Student: The target is a bacterial DUF2249 domain-containing protein, possibly just one domain of it: MSTELDVRQEPPARRHQLIFETWNRLTPGDAFELVNDHDPKPLYYQFAAEHGGQFEWEPLEEGPETWRIRIARVAA

The starting binder is a nanobody, numbered sequentially along its chain: QVQLQESGGGLVQAGGSLRLSCTTSGFTDSILYVSWFRQAPGEEREFVGRIYILSGRARYADSVKGRFTISRDNAKNTFYLQMNSLKTEDTAVYYCAARDILTRETYWGQGTQVTVSS

A model of the two together, with the target as the first chain:
């Protein structure tokens, strides 16, 4: 069962914390699906800067209303 | 924007090996991954495999897993598809494609023919 993190009901100020808390709980080889109401492009660049080489990013839905991204933690 | 060109296709005997190249040019800083696809006459385009730029890891379709390997050169302008233990059903036009996170477009090469004879 794939873990989904839907932040659309969360205040914008809390979304970033929830996303990175979810990421931090992943074991290598695991993934979650982020569901957002805005383009998460800035989040991609933060992951690239902080976890480059350790994550994979797969756009599954690209708006305009629903943005769904599979974020995987790279297996060792 | 990124531009792609495949090369290295040709005729090879079943059981043989062939290495395809995908040369990239233009703006490449926002490329998320590079994929290989193939298409046989009268069939839909089939996913072969993909390499994620930041992690360097590759994923493969079940039909080619263990036989094909995707890699990238040190200059990072060229991606390779190493094809081993080739079968006649691997005969197709092979395409590389790049997914750009900024433009959200997929950019395709023109394709290179691979023919595997029995």
């Amino acid at each position: 069962m794939s873990t989904e993190l839907d932040v659309r009901q969360e205040p914008p100020a809390r979304r970033h914390q929830l996303i990175f808390e979810t990421w931090n709980r992943l074991t290598p080889g695991d993934a979650f699906e982020l569901v957002n109401d805005h383009d998460p492009k800035p989040l991609y660049y933060q992951f690239a800067a902080e976890h480059g080489g350790q994550f994979e990013w797969e756009p599954l839905e690209e708006g305009p209303e629903t943005w769904r991204i599979r974020i995987a933690r790279v297996a060792a | 924007q990124v531009q792609l060109q495949e090369s290295g296709g040709g005729l090879v005997q079943a059981g043989g090996s062939l290495r395809l190249s995908c040369t990239t040019s233009g703006f490449t800083d926002s490329i998320l991954y590079v994929s290989w696809f193939r298409q046989a006459p009268g069939e839909e385009r089939e996913f072969v495999g993909r390499i994620y730029i930041l992690s360097g890891r590759a994923r493969y379709a079940d039909s080619v897993k263990g036989r094909f390997t995707i890699s990238r050169d040190n200059a990072k302008n060229t991606f390779y598809l190493q094809m081993n233990s080739l079968k006649t059903e691997d005969t197709a036009v092979y395409y590389c494609a790049a997914r750009d996170i900024l433009t959200r477009e997929t950019y395709w090469g023109q394709g290179t023919q691979v023919t595997v004879s029995s």

Where does it sit?

Tutor: On a patch of helix, strands and loops that includes target Y44, W57 and E58. All structures and binding effects here are inferred by computation, not observed.

Student: Binder L32 rests against target Y44, W57 and P59, while binder Y52 touches target E56 and hydrogen-bonds to E58. Would L32I with Y52F be a step backward?

Tutor: No, a predicted step forward, and both edits are kept. I32 retains target Y44 and P59, F52 lies against E56 and E58, and binder Y33 now reaches E58. The hydroxyl seems dispensable, though neither edit can be credited alone.

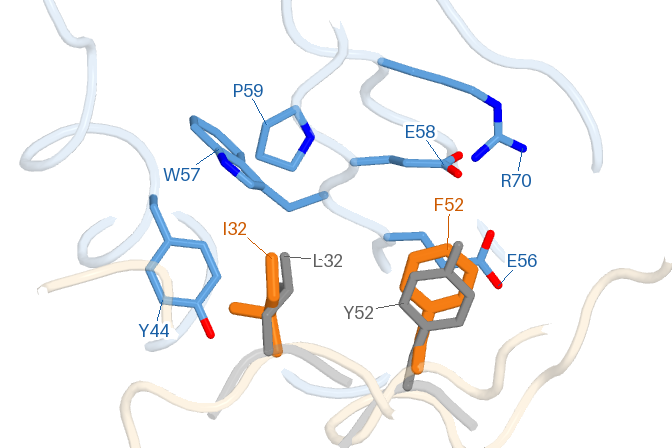
L32I and Y52F near target Y44, E56, E58 and P59, with old side chains gray, new ones orange and target residues blue. Each close-up shows one of several predicted models, with close polar atoms joined by dashes; the discussion ignores those that don't recur across predictions.

Student: Binder S55 hydrogen-bonds to target E56 and touches V74. Does S55D weaken the best design so far?

Tutor: Yes, predicted binding is far weaker, with no reliable placement. Target E56 probably repels the added carboxylate.

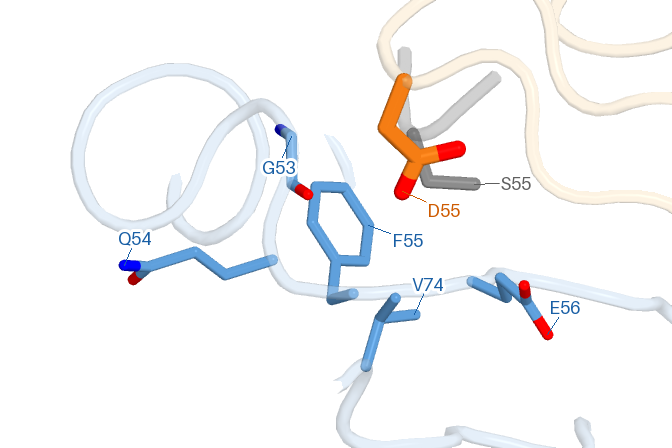
S55D laid onto the earlier pose, near target E56 and V74.

Student: Binder R57 touches target V74, and binder I101 target Y44. Is binding preserved, improved or reduced following R57W with I101Y?

Tutor: Greatly reduced in the prediction, which finds no convincing complex. Either ring might be too bulky, but their effects cannot be separated.

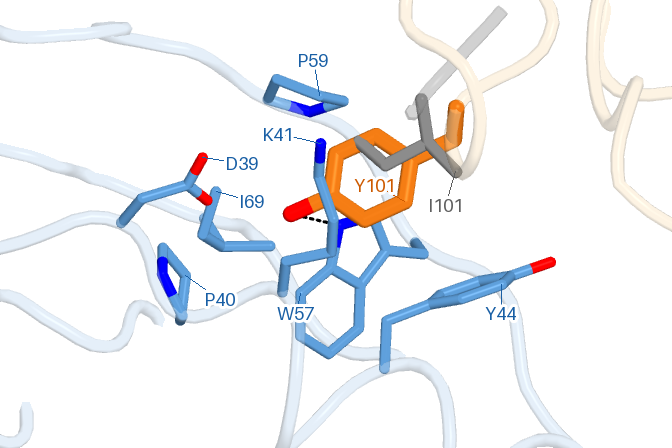
I101Y near target K41, Y44, W57 and P59.

Student: Binder S30 grazes target Y45. Would S30T be a setback?

Tutor: No, the prediction is more like standing still, so serine stays. Threonine also just brushes Y45, suggesting a peripheral position.

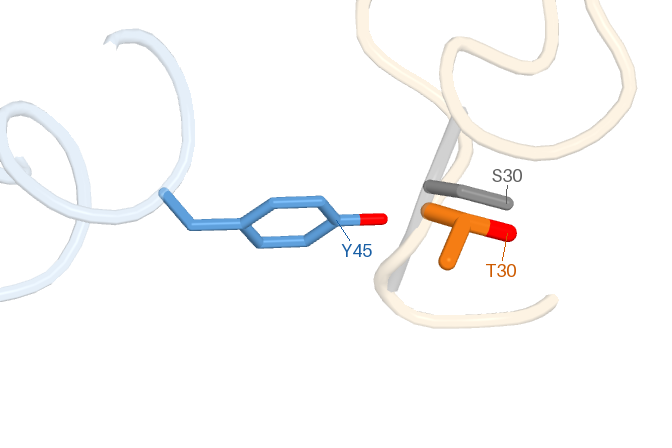
S30T beside target Y45.

Student: Binder I32 contacts target Y44 and P59, and binder F52 target E56 and E58. Does I32N with F52Y make a weaker binder?

Tutor: Yes, weaker as modelled. Y52 regains its hydrogen bond to target E58, but N32 only skims Y44 and W57, and nearby CDR2 contacts shift. Lost hydrophobic packing is a plausible cause, though neither edit is isolated.

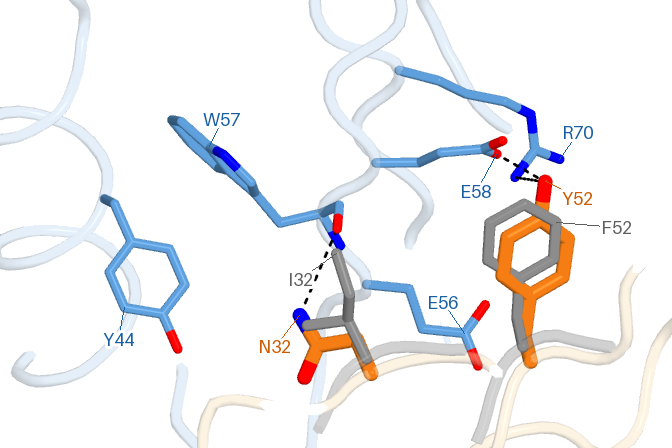
I32N and F52Y near target Y44, W57 and E58, with the old binder laid onto the new pose.

Student: What happens to binding when F52I replaces the ring lying on target E56 and E58?

Tutor: It is predicted to fall sharply, leaving no dependable pose. A branched side chain probably cannot cover that strand as a flat ring does.

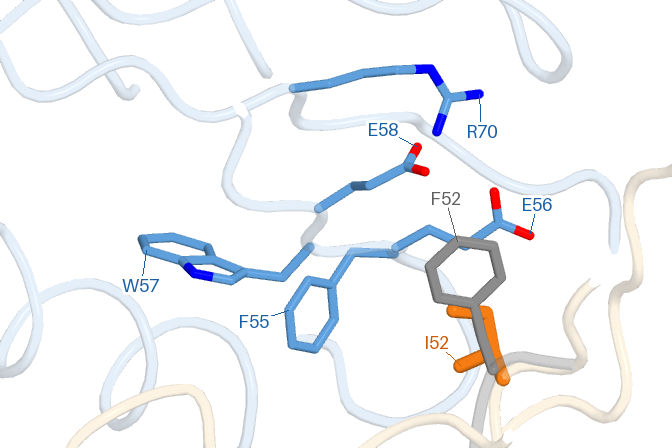
F52I laid onto the earlier pose, near target E56 and E58.

Student: In CDR3, R99 forms a salt bridge with target E62. Would R99N be a step backward?

Tutor: Yes, computed binding worsens greatly, and the binder's placement becomes uncertain. Short, neutral asparagine cannot form that bridge, which likely explains it.

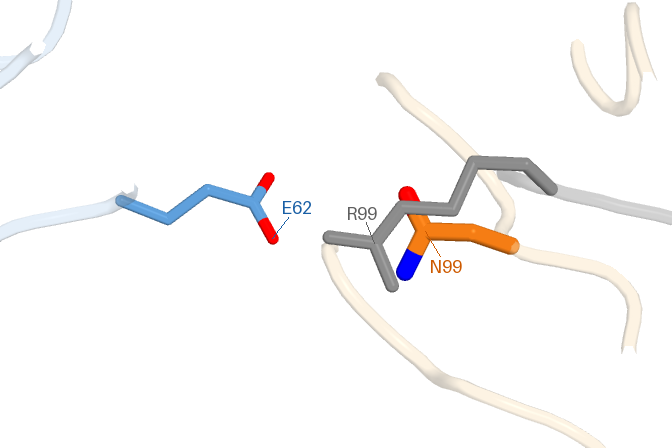
R99N beside target E62.

Student: Binder I101 leans on target Y44. Does I101D weaken binding?

Tutor: Yes, it is predicted to. D101 loses that contact and sits near target E62, so it probably trades hydrophobic packing for repulsion.

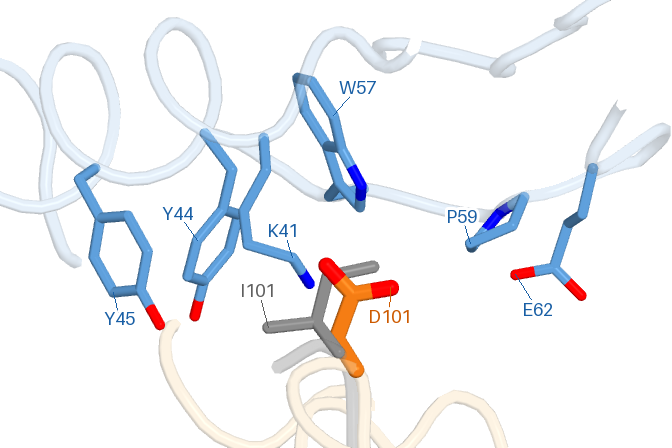
I101D near target Y44 and E62.

Student: R99E reverses the charge that pairs with target E62. Is binding preserved, improved or reduced?

Tutor: Much reduced, by prediction, with no trustworthy pose. Two acids would presumably repel where opposite charges attracted.

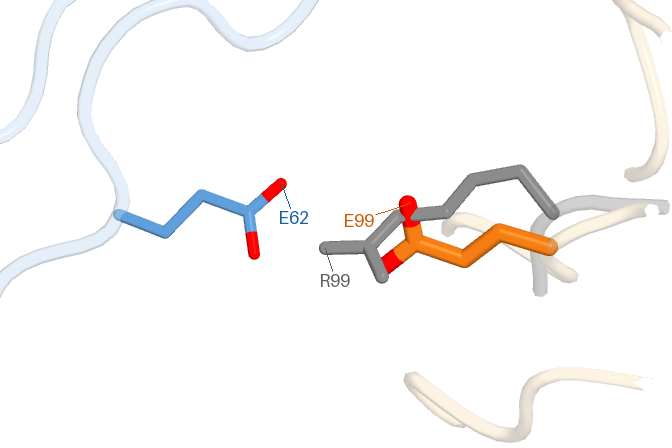
R99E beside target E62.

Student: Would F52G, at the binder's contact with target E56 and E58, set it back?

Tutor: Yes, modelled binding is far worse, and no clear arrangement emerges. Glycine offers no side chain to pack, again suggesting this position needs a ring.

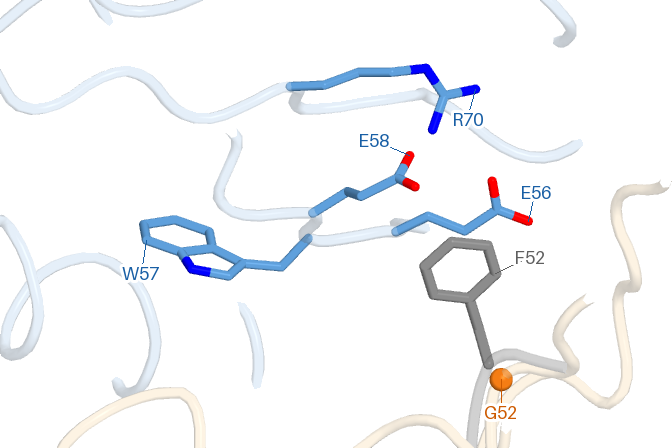
F52G laid onto the earlier pose, near target E56 and E58.

Student: Binder I101 touches target Y44, and the backbone of binder L102 hydrogen-bonds to target K41. Does I101F with L102E give a weaker mutant?

Tutor: Yes, weaker in the prediction. Yet F101 meets target K41, Y44, Y45 and W57, while E102 makes a salt bridge with K41 and a hydrogen bond to Y45. These contacts don't explain the loss.

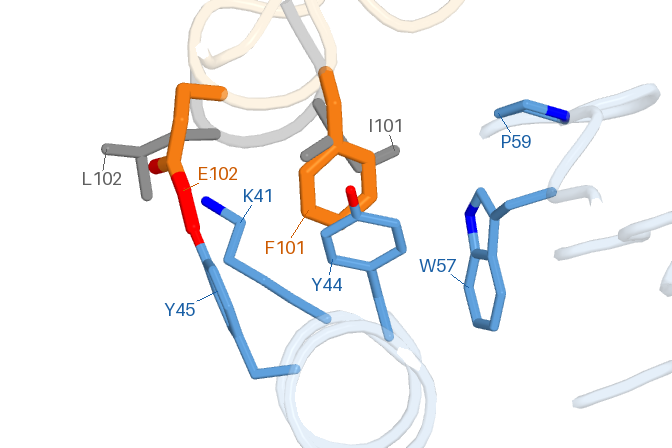
I101F and L102E near target K41, Y44, Y45 and W57.

Student: How does binding fare after S55K, at the serine that hydrogen-bonds to target E56 and touches V74?

Tutor: It is expected to drop. K55 keeps only V74, and although binder R57 gains a salt bridge with target E56, binder I32 slips from target Y44 and P59 to W57. With aspartate also losing, a small neutral residue seems to fit best.

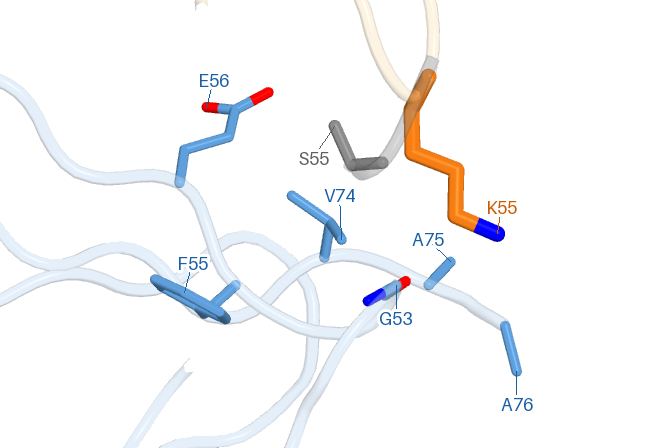
S55K near target E56 and V74.

Student: Binder R50 and R99 form salt bridges with target E58 and E62, respectively. Would R50F with R99H be a step backward?

Tutor: Yes, a large predicted one, without a credible pose. Phenylalanine is uncharged and histidine mostly so, which probably costs both bridges, though each edit's share is unknown.

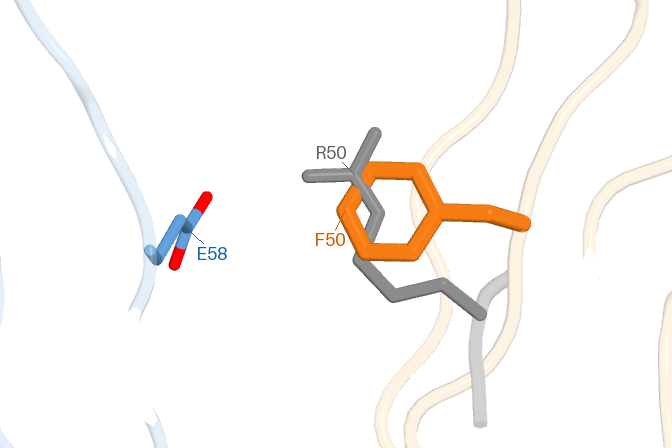
R50F beside target E58.

Student: Does R50M alone, at the bridge to target E58, weaken the binder?

Tutor: Yes, computed binding is weaker. M50 hardly reaches E58, and binder I32 and Y33 lose their previous contacts as others form. Methionine has length, but the charge seems to matter.

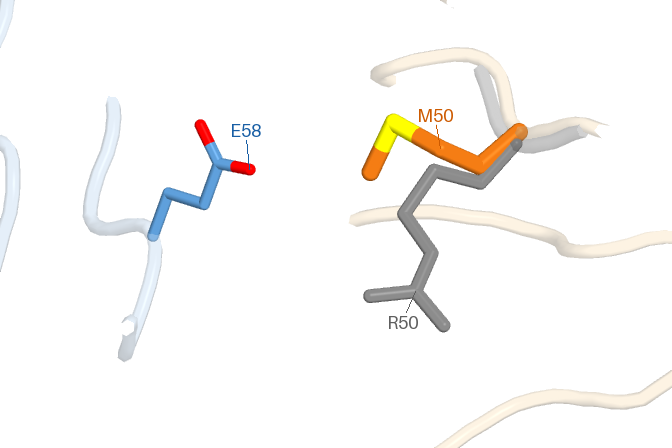
R50M beside target E58, with the old binder laid onto the new pose.

Student: Is binding preserved, improved or reduced following R99K, at the bridge to target E62?

Tutor: Greatly improved in the prediction, making this the best design so far. K99 keeps the bridge and adds packing against target P59, while binder S55 also nestles against target E56. Lysine may deliver the needed charge in a better-fitting shape.

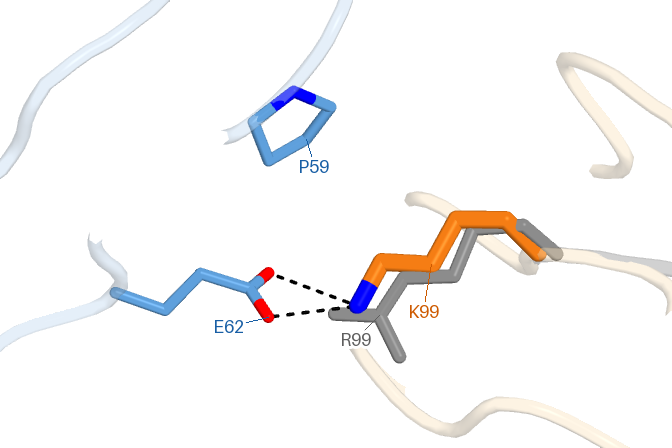
R99K near target P59 and E62.

Student: In that design, R50 both lies against target E58 and pairs with its charge. Would R50Q be a setback?

Tutor: Yes, modelled binding worsens. Q50 makes only glancing contact with E58, so polarity apparently cannot replace positive charge.

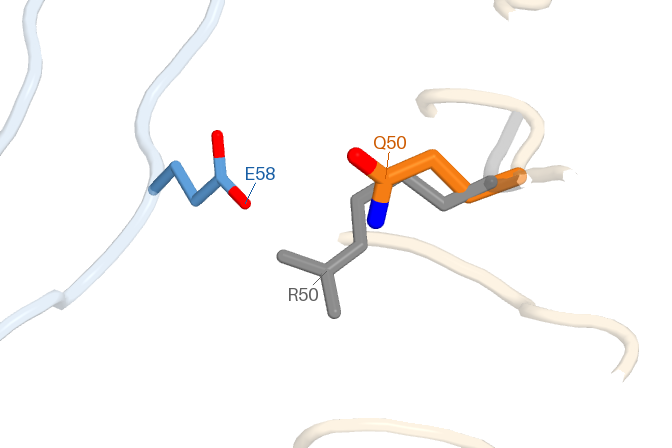
R50Q beside target E58.

Student: Binder R57 rests on target V74. Does R57S make binding weaker?

Tutor: No, it is predicted to be stronger, and the edit is kept. S57 still touches V74 and takes over the hydrogen bond to target E56 from binder S55. Binder R59 and R104 gain contact with target R70 and E62, respectively. A small hydroxyl-bearing residue may let CDR2 settle better.

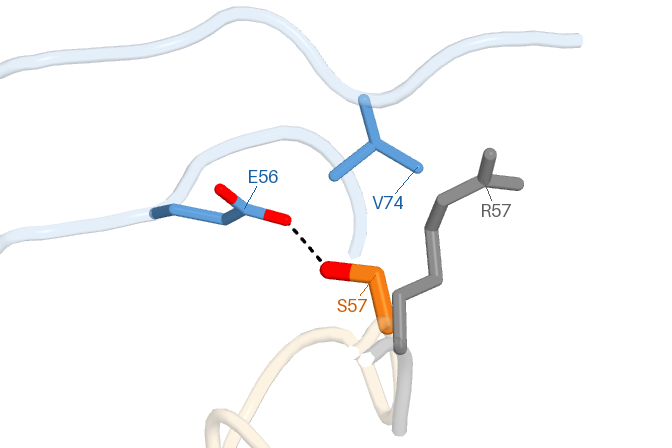
R57S near target E56 and V74.

Student: Binder K99 now pairs with target E62, and binder I101 contacts target K41, Y44 and W57. Where does K99R with I101V leave binding?

Tutor: Far weaker, as computed. R99 keeps the bridge and V101 touches target Y44, W57 and P59, but binder I32 loses Y44 and P59. The earlier advantage of lysine suggests arginine contributes, though valine may too.

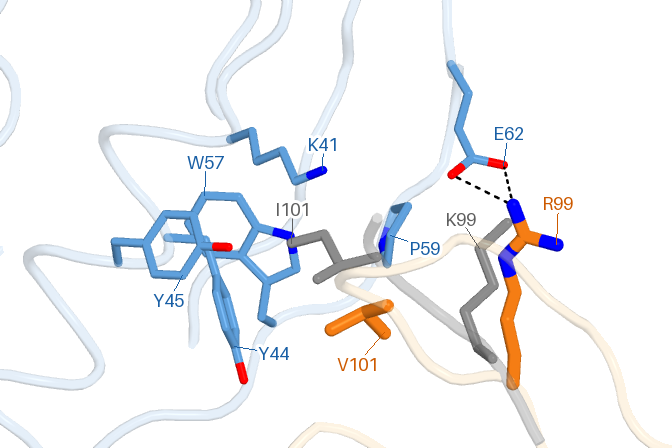
K99R and I101V near target Y44, W57, P59 and E62.

Student: Which design is best overall?

Tutor: The one carrying L32I, Y52F, R57S and R99K. Its interface is confidently modelled, and it is predicted to bind far better than the start: QVQLQESGGGLVQAGGSLRLSCTTSGFTDSIIYVSWFRQAPGEEREFVGRIFILSGSARYADSVKGRFTISRDNAKNTFYLQMNSLKTEDTAVYYCAAKDILTRETYWGQGTQVTVSS

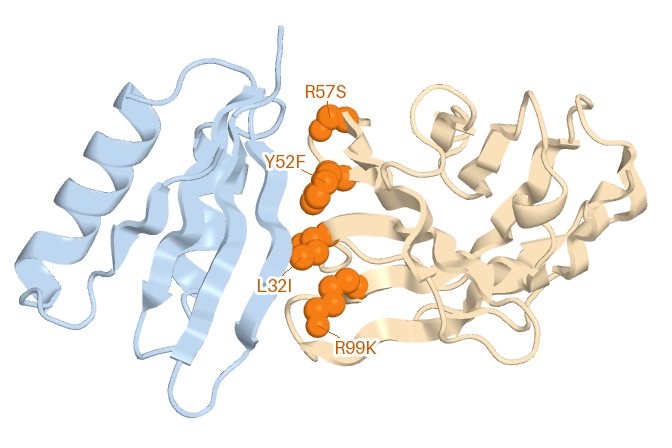
The final complex, with the target pale blue, the binder pale orange and side chains that differ from the start as orange spheres.

Student: So what does this target want from a binder?

Tutor: The predictions favor positive charges facing its acids: arginine at binder position 50 for target E58, and lysine rather than arginine at 99 for target E62. Binder R104 also pairs with target D39, though no mutant tests it.

They favor an aromatic ring at binder 52, across target E56 and E58, with small neutral serines at binder 55 and 57. Around target Y44, they prefer isoleucines at binder 32 and 101, with binder L102 against target K41 and Y45, although much of that evidence comes from paired edits.

They argue against removing the charge at binder 50 or 99, losing the ring at 52, charging 55, or putting an acid at 99 or 101. Extra contacts alone do not guarantee better predicted binding.